# Variants of a helical minibinder against an Actinomadura PE domain protein

The binder covered a long, mostly helical face of a PE domain-containing protein from Actinomadura. Leucines, phenylalanines and alanines made up much of this surface, interspersed with polar side chains.

Target sequence: MTDGFQVSTEQLTSSAGGLTQAAEQFSRQVQQFEAQINGYGEPWGGDDIGMLIGIAHAACFEAAMKCFKENAEELSERAKALEAVAKNYTTMEQSNVQTVNSISKALG

Starting binder, 63 residues in two helices: SEEIIRQFKENIAQLEGTEVEMEKKHEEAKKVSPESAESAKQLLESLRKLKAAAKDVLSFLQN

Structure prediction before any mutation:
């Protein structure tokens, strides 16, 4: 009862926590990248050519950043759902054992 | 469950597509500034870690 199933549940919970941390790190990196590209410091470059390249890049950038943020948020929601599944899996494993034991007693 | 496994597979496929797009942004950022290039590289590395973590979870769900 504590052998393979409990070890697997602990590994699943640990992996879900690692996924949550990676999603939070990615979300922070997306925000930092947005800030640098959007020019909280110096925008793109100091000449007209650099400014034109920066404007064209920013127009494509906003759509890409929205997509990246949505991916990070979705994976965070999946990690939360995974933790709930791990809890339900432990409960279901216990119920399956009780069902098998009840059948064995009835046949005995 | 099977639905969670399917959703993780879809999310990983989306991350792989996003990785391709971020590789393009890294190349474009080199044309803009060294700071933009470094930030794009760090963002790409963070995405790869996220993809690896998602693949690890999927592996446990399938075993």
């Amino acid at each position: 009862m504590t052998d393979g199933f409990q070890v697997s549940t602990e590994q699943l919970t640990s992996s879900a926590g690692g996924l949550t941390q990676a999603a939070e790190q990615f979300s922070r990196q997306v925000q930092q990248f947005e800030a640098q590209i959007n020019g909280y410091g110096e925008p793109w470059g100091g000449d007209d050519i650099g400014m034109l390249i920066g404007i064209a890049h920013a127009a494509c950038f906003e759509a890409a950043m929205k997509c990246f943020k949505e991916n990070a948020e979705e994976l965070s929601e999946r990690a939360k759902a995974l933790e709930a599944v791990a809890k339900n899996y432990t409960t279901m494993e216990q119920s399956n054992v009780q069902t098998v034991n009840s059948i064995s007693k009835a046949l005995g | 469950s099977e639905e969670i496994i399917r959703q993780f597979k879809e999310n990983i496929a989306q991350l792989e597509g996003t990785e391709v797009e971020m590789e393009k942004k890294h190349e474009e950022a080199k044309k803009v500034s060294p700071e933009s290039a470094e930030s794009a590289k760090q963002l790409l590395e963070s995405l790869r870690k996220l993809k690896a973590a998602a693949k690890d979870v999927l592996s446990f769900l399938q075993n």

All structures and binding changes were computed, not measured, with outcomes reflecting how favorable each predicted interface looked. Each mutant was built on the best design so far, called the parent, and its edits were carried forward only where stated.

## 1. Ile4→Arg and Thr18→Gly

In the binder's first helix, Ile4 had no steady target contact and Thr18 rested against target Phe68. Applied to the parent, the pair was predicted to favor binding, and both edits were kept. Arg4 grazed target Leu82 and Val85, while Gly18 only brushed Phe68. Added reach or relieved crowding may have helped, but neither edit was tested alone.

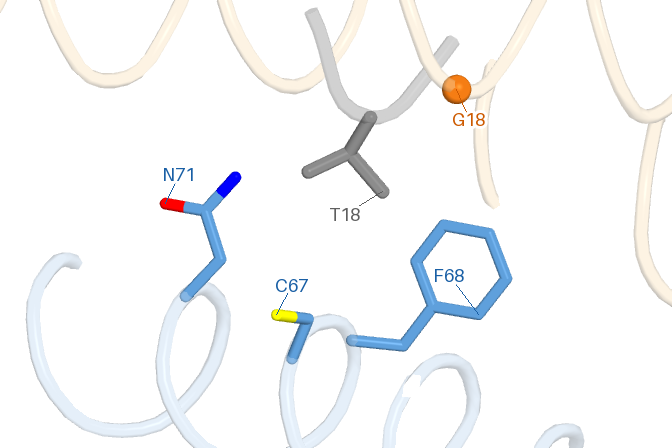
Thr18→Gly beside target Cys67, Phe68 and Asn71, with the old residue gray, the new one orange and target residues blue. Each close-up shows one of several predicted models, with close polar atoms joined by dashes; a bond that most other predictions lack is treated as absent in the text.

## 2. Leu50→Met

Leu50, in the binder's second helix, sat among target Ala22, Ala23, Phe26 and Leu75. The mutant was expected to bind far more weakly than the parent. It could not be placed confidently on the target. Since methionine is also hydrophobic, the site probably depended on leucine's compact, branched shape.

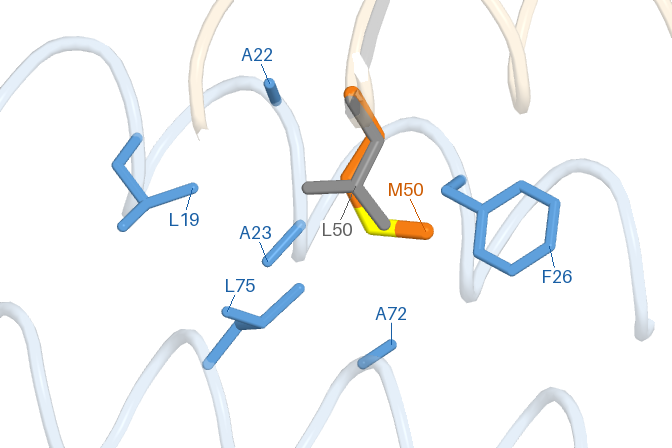
Leu50→Met laid onto the parent's pose, among target Leu19, Ala22, Ala23, Phe26, Ala72 and Leu75.

## 3. Val32→Leu and Leu61→Met

Val32, late in the first helix, had no steady contact in the parent, while Leu61, near the binder's C terminus, lay against target Leu82. Together the edits were a predicted loss for binding. The binder shifted, Leu32 found no partner, and Met61 only grazed target Leu12. Losing the Leu82 contact seemed the likelier cause, though the edits were not separated.

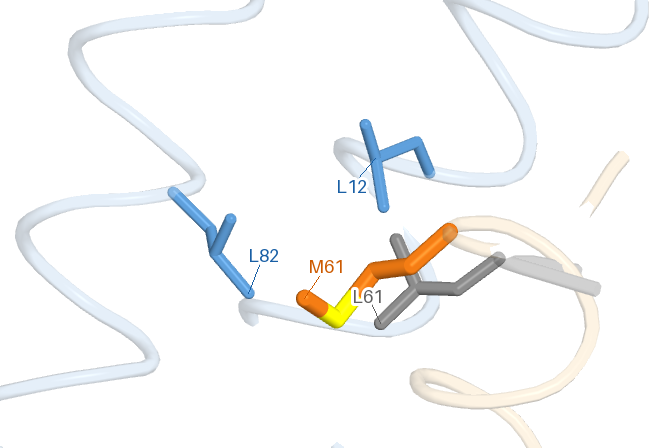
Leu61→Met with target Leu12 and Leu82.

## 4. Ala54→Tyr

Ala54, in the binder's second helix, lightly touched target Leu19 and Leu75. Tyrosine here was computed to disfavor binding. In a shifted pose, Tyr54 met target Leu19 and Ala59, binder Glu35 and Ser36 reached target Tyr40, and binder Phe8 left target Leu75. The ring probably needed more room than the original arrangement allowed.

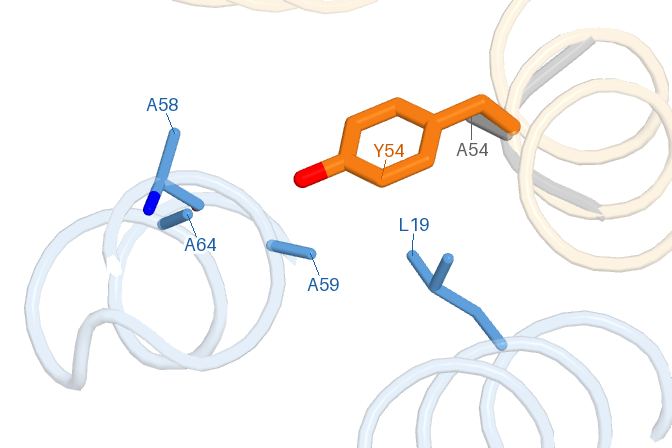
Ala54→Tyr with the parent laid onto the new pose, near target Leu19, Ala58, Ala59 and Ala64.

## 5. Ala53→Ser

The neighboring binder residue, Ala53, lay against target Leu19. The serine mutant was expected to bind more weakly than the parent. Ser53 kept the same partner, so the contacts alone did not explain the result. Placing a hydroxyl against leucine may have cost hydration without supplying a hydrogen bond in return.

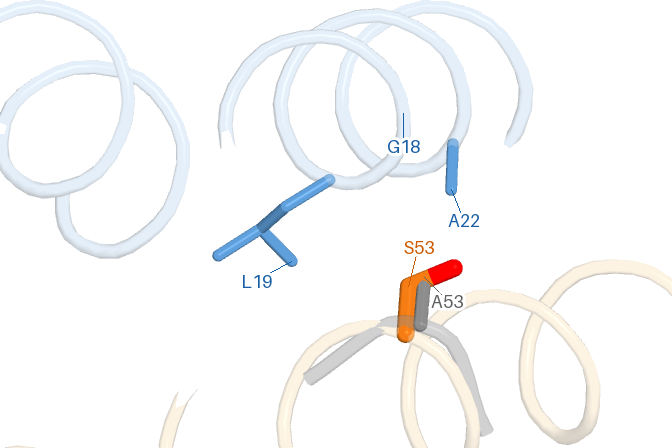
Ala53→Ser beside target Gly18, Leu19 and Ala22.

## 6. Glu35→Met

Glu35, at the start of the binder's second helix, skimmed target Gln36 and Tyr40. The edit was a predicted gain for binding and joined the parent. Met35 made no steady target contact, although distant binder Gln14 gained a hydrogen bond to target Asn71. The benefit was perhaps indirect, from removing a charge at the rim or steadying the helix.

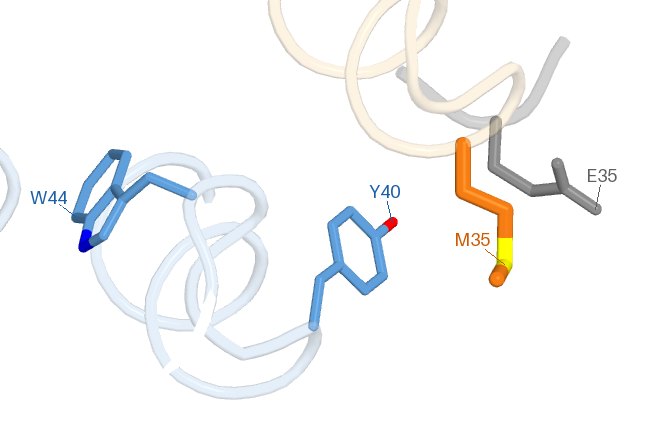
Glu35→Met near target Tyr40 and Trp44.

## 7. Phe60→Arg

Phe60, near the end of the binder's second helix, covered target Gln11 and Leu12. Applied to the parent, arginine was predicted to disfavor binding strongly. The binder adopted a different pose, with Arg60 against target Gly18 and Leu19. A charged, flexible side chain probably could not replace the ring's nonpolar packing.

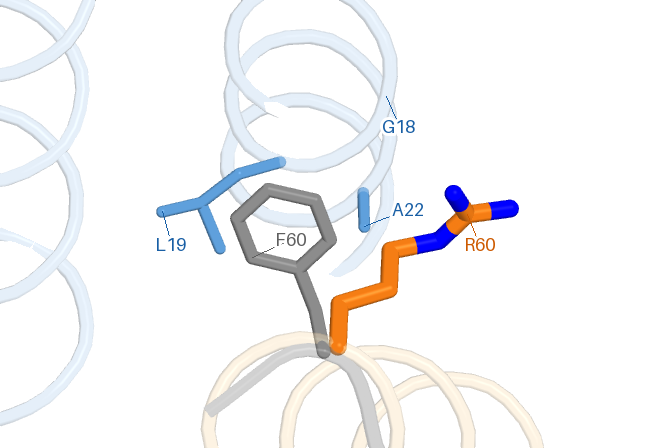
Phe60→Arg with the parent laid onto the new pose, beside target Gly18, Leu19 and Ala22.

## 8. Ala53→Ile and Phe60→Met

On the binder's second helix, Ala53 touched target Leu19, and Phe60 touched target Gln11 and Leu12. This mutant was expected to bind about as tightly as the parent, which stayed unchanged. Ile53 contacted target Gly18 and Leu19, and Met60 spanned target Gln11, Leu12 and Ser15. Both positions appeared to accept other nonpolar side chains, though one edit could have offset the other.

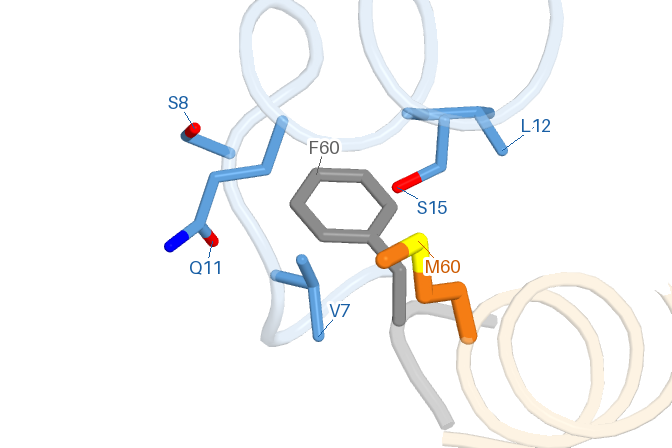
Phe60→Met with target Val7, Ser8, Gln11, Leu12 and Ser15.

## 9. Val57→Leu

Val57, in the binder's second helix, fitted against target Ser15 and Leu19. Leucine was a large predicted loss for binding. Leu57 retained those partners and also reached target Leu82, so the contacts offered no clear explanation. The longer side chain may have crowded a spot where the helices approached closely.

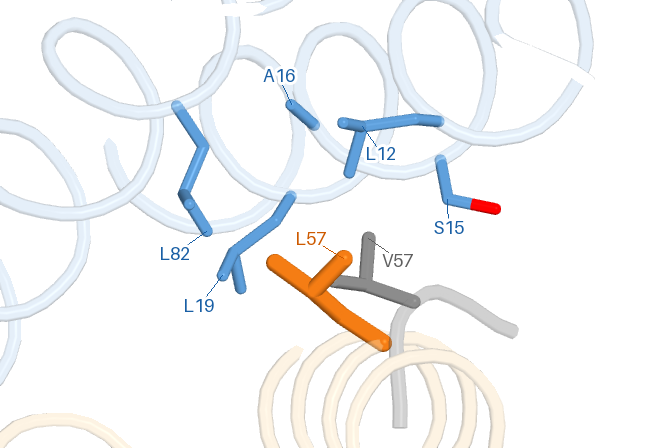
Val57→Leu among target Leu12, Ser15, Ala16, Leu19 and Leu82.

## 10. Leu15→Lys and Leu43→Phe

Leu15, in the binder's first helix, touched target Asn71, and Leu43, in its second, nestled among target Phe26, Gln29, Val30 and Phe33. The pair was computed to disfavor binding heavily. No reliable pose emerged. A partly buried charge at position 15 or an oversized ring at 43 could each have been responsible.

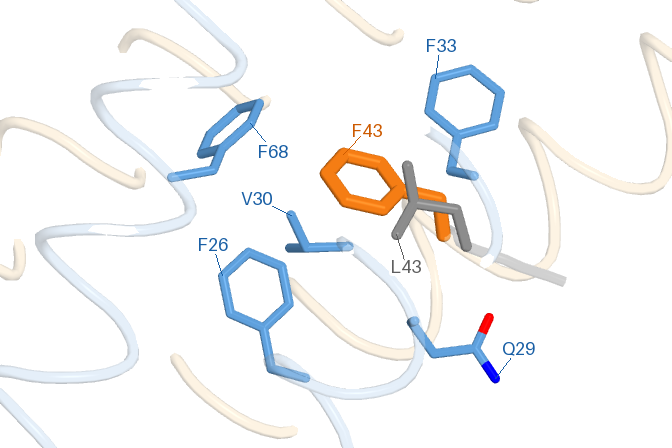
Leu43→Phe with target Phe26, Gln29, Val30, Phe33 and Phe68.

## 11. Asn11→Arg

Asn11, in the binder's first helix, hydrogen-bonded to target Glu74 and Arg78 and leaned on Leu75. The mutant was expected to bind more weakly than the parent. The pose shifted, bringing Arg11 to target Ala63. Despite new contacts elsewhere, binder Gln7 lost target Arg78 and binder Phe8 lost target Leu75. Arginine was probably too long for this polar network and may have repelled Arg78.

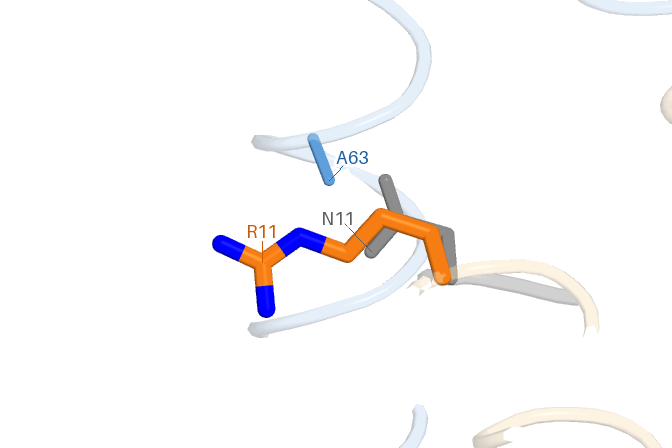
Asn11→Arg with the parent laid onto the new pose, beside target Ala63.

## 12. Ser39→Gln

Ser39, early in the binder's second helix, touched target Phe33 and hydrogen-bonded to target Gln36. The edit was a modelled loss for binding. Gln39 contacted both residues but lacked the hydrogen bond. Serine's short reach probably placed its hydroxyl where a longer amide could not bond.

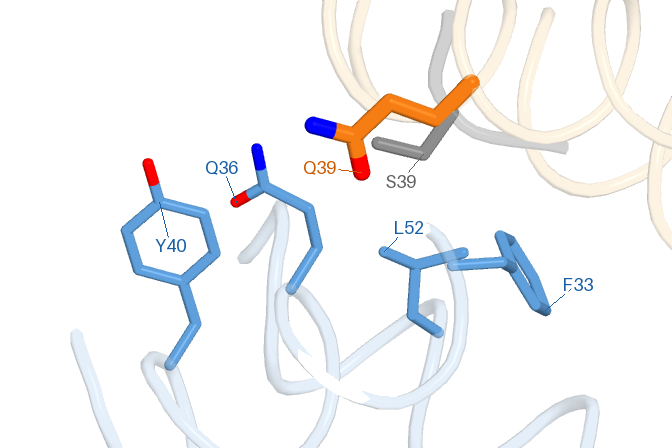
Ser39→Gln near target Phe33, Gln36, Tyr40 and Leu52.

## 13. Ser36→Asn

A helical turn earlier, binder Ser36 made only glancing contact with target Ile37. Applied to the parent, asparagine was predicted to disfavor binding sharply. Asn36 brushed target Phe33, Ile37, Tyr40 and Pro43 without settling against any, and binder Leu15 lost target Asn71. Space may have been tight, though these modest changes did not explain so large an effect.

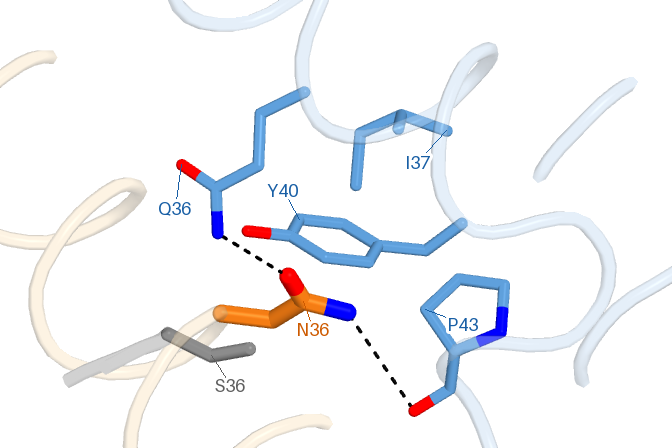
Ser36→Asn beside target Gln36, Ile37, Tyr40 and Pro43.

## 14. Leu50→Ile and Val57→Ile

Along the binder's second helix, Leu50 contacted target Ala22, Ala23, Phe26 and Leu75, and Val57 contacted target Ser15 and Leu19. Far weaker binding than the parent's was expected of this mutant. In a different pose, Ile50 met target Ala22, Phe26 and Cys60, while Ile57 kept valine's partners. Branching next to the backbone at 50 or extra bulk at 57 may have spoiled the fit.

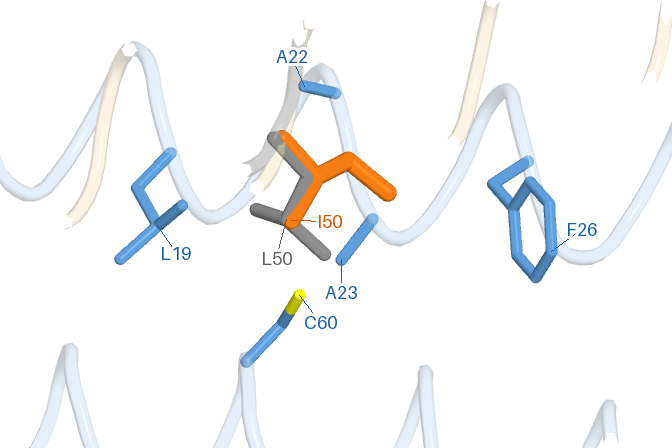
Leu50→Ile with the parent laid onto the new pose, among target Leu19, Ala22, Ala23, Phe26 and Cys60.

## 15. Ser39→Leu and Leu50→Tyr

Binder Ser39 bonded to target Gln36 beside Phe33, and binder Leu50 filled the space between target Ala22, Ala23, Phe26 and Leu75. The combination was a large computed loss for binding. The binder's placement was uncertain. Leucine cannot make serine's side-chain hydrogen bond, and tyrosine probably overfilled its site, but their shares of the loss remained unknown.

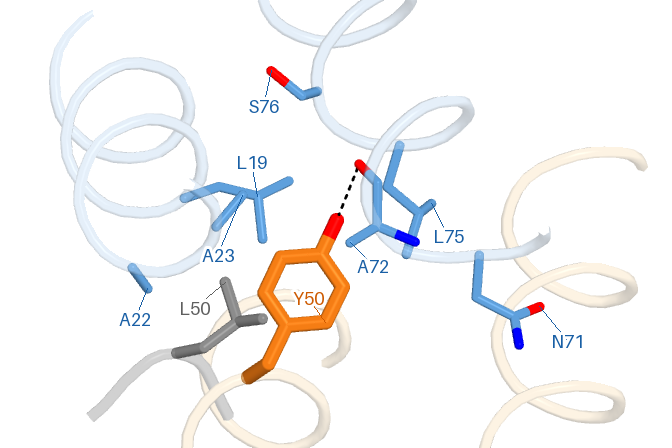
Leu50→Tyr with target Leu19, Ala22, Ala23, Asn71, Ala72, Leu75 and Ser76.

## 16. Leu15→Tyr

Leu15, midway along the binder's first helix, rested on target Asn71. Tyrosine in its place was predicted to disfavor binding. The binder shifted, with Tyr15 against target Ile55 and Ala59, while binder Gln7 and Phe8 lost target Arg78 and Leu75, respectively. The ring likely did not fit with the first helix in its former position.

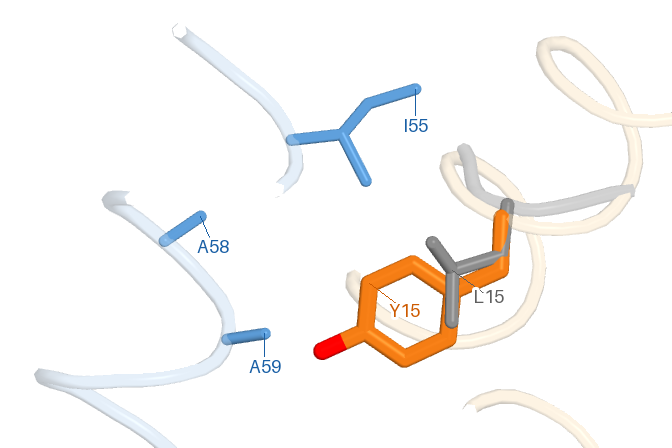
Leu15→Tyr with the parent laid onto the new pose, near target Ile55, Ala58 and Ala59.

## 17. Ser36→Tyr and Leu43→His

In the binder's second helix, Ser36 grazed target Ile37, and Leu43 lay among target Phe26, Gln29, Val30 and Phe33. The mutant was expected to bind much more weakly than the parent. It yielded no trustworthy pose. Polar histidine may have suited the largely hydrophobic patch poorly, though bulk at position 36 was also a plausible cause.

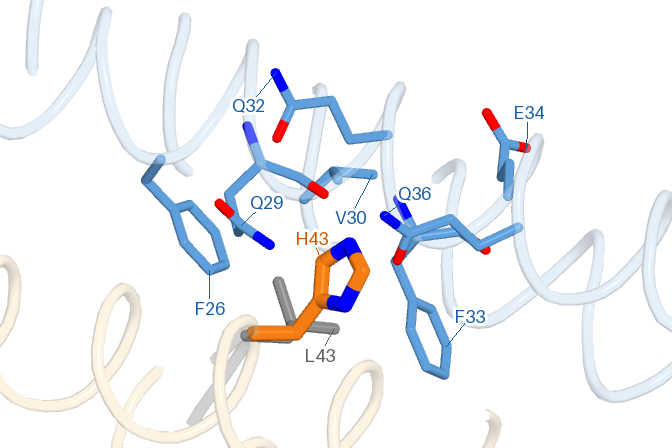
Leu43→His laid onto the parent's pose, with target residues including Phe26, Gln29, Val30 and Phe33.

## 18. Leu47→Tyr

Leu47, central in the binder's second helix, bridged target Phe26 and Phe68. The edit was a large predicted loss for binding. Tyr47 still touched both rings, but binder Leu50 lost target Leu75, and target Asn71 lost its hydrogen bond to binder Gln14 and its contact with binder Leu15. The larger side chain may have acted as a wedge, rearranging the surrounding packing.

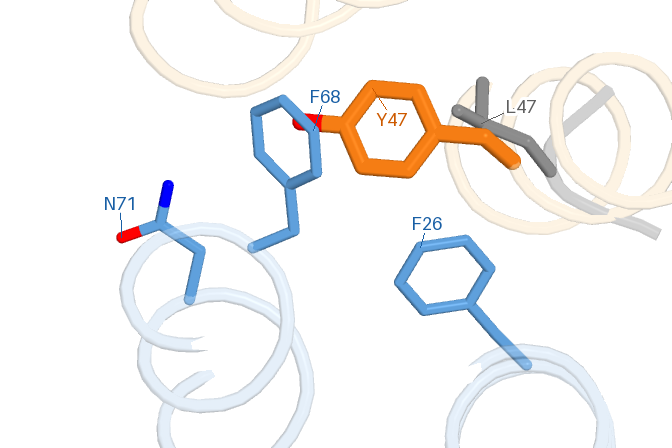
Leu47→Tyr beside target Phe26, Phe68 and Asn71.

## 19. Glu21→Tyr

Glu21, in the binder's first helix, had no lasting contact with the target. Applied to the parent, tyrosine was predicted to favor binding, and it was kept. Tyr21 lay against target Ala64, while binder Gln14 exchanged its hydrogen bond to target Asn71 for a packing contact. The ring probably covered nonpolar surface left accessible by the small alanine.

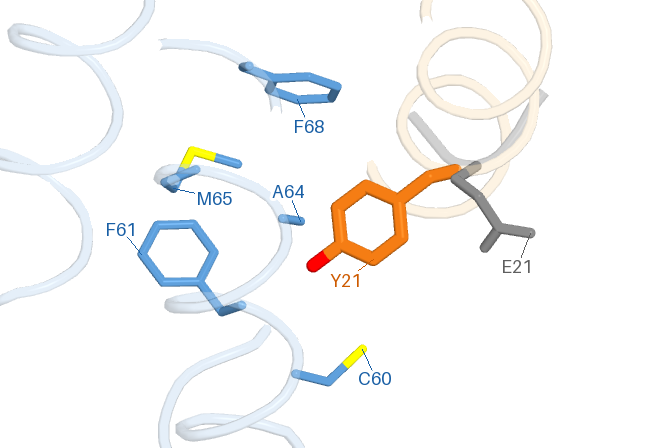
Glu21→Tyr near target Cys60, Phe61, Ala64, Met65 and Phe68.

## The final design

Mutant 19 was the best overall, carrying Ile4→Arg, Thr18→Gly, Glu21→Tyr and Glu35→Met. Its predicted binding was far better than that of the starting design, and its interface was modelled with confidence.

Final sequence: SEERIRQFKENIAQLEGGEVYMEKKHEEAKKVSPMSAESAKQLLESLRKLKAAAKDVLSFLQN

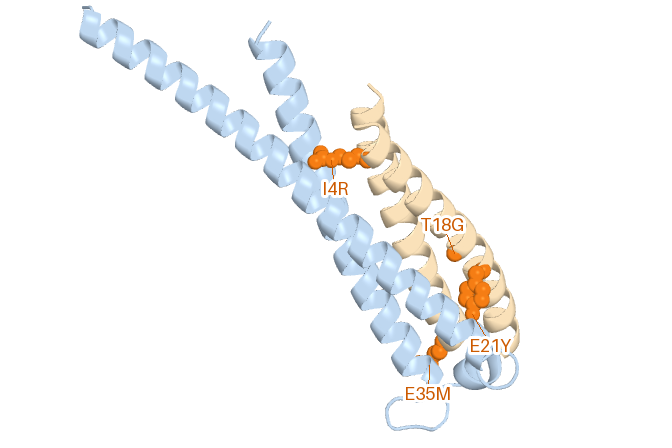
The whole final complex, with the target pale blue, the binder pale orange and side chains that differ from the start as orange spheres.

## What this target wants from a binder

The predictions favored a closely fitted aliphatic stripe on the binder's second helix. Its Leu43, Leu47 and Leu50 surrounded target Phe26, and its Val57 lay on target Ser15 and Leu19. Shape appeared to matter greatly, since even Leu50→Met and Val57→Leu were heavily disfavored, as was tyrosine at 47. The case for Leu43 rested on its contacts and on paired edits.

Beside this stripe, the predictions preferred small binder residues: serine at 36, a hydrogen-bonding serine at 39 and alanine at 54. Nonpolar side chains suited positions 53 and 60, apparently with some freedom of shape, and binder Leu61 covered target Leu82.

On the first helix, the favored design held target Arg78 with the amides of binder Gln7 and Asn11, the latter also bonding to target Asn71 and Glu74. Binder Phe8, Leu15 and Met22 supplied packing. Predicted gains came outside the central stripe, from tyrosine at 21, methionine at 35, and arginine at 4 together with glycine at 18.

Overall, the predictions favored preserving the core and refining its edges, while avoiding tyrosine at binder positions 15, 47 and 54, arginine at 11 and 60, and larger replacements for the serines at 36 and 39.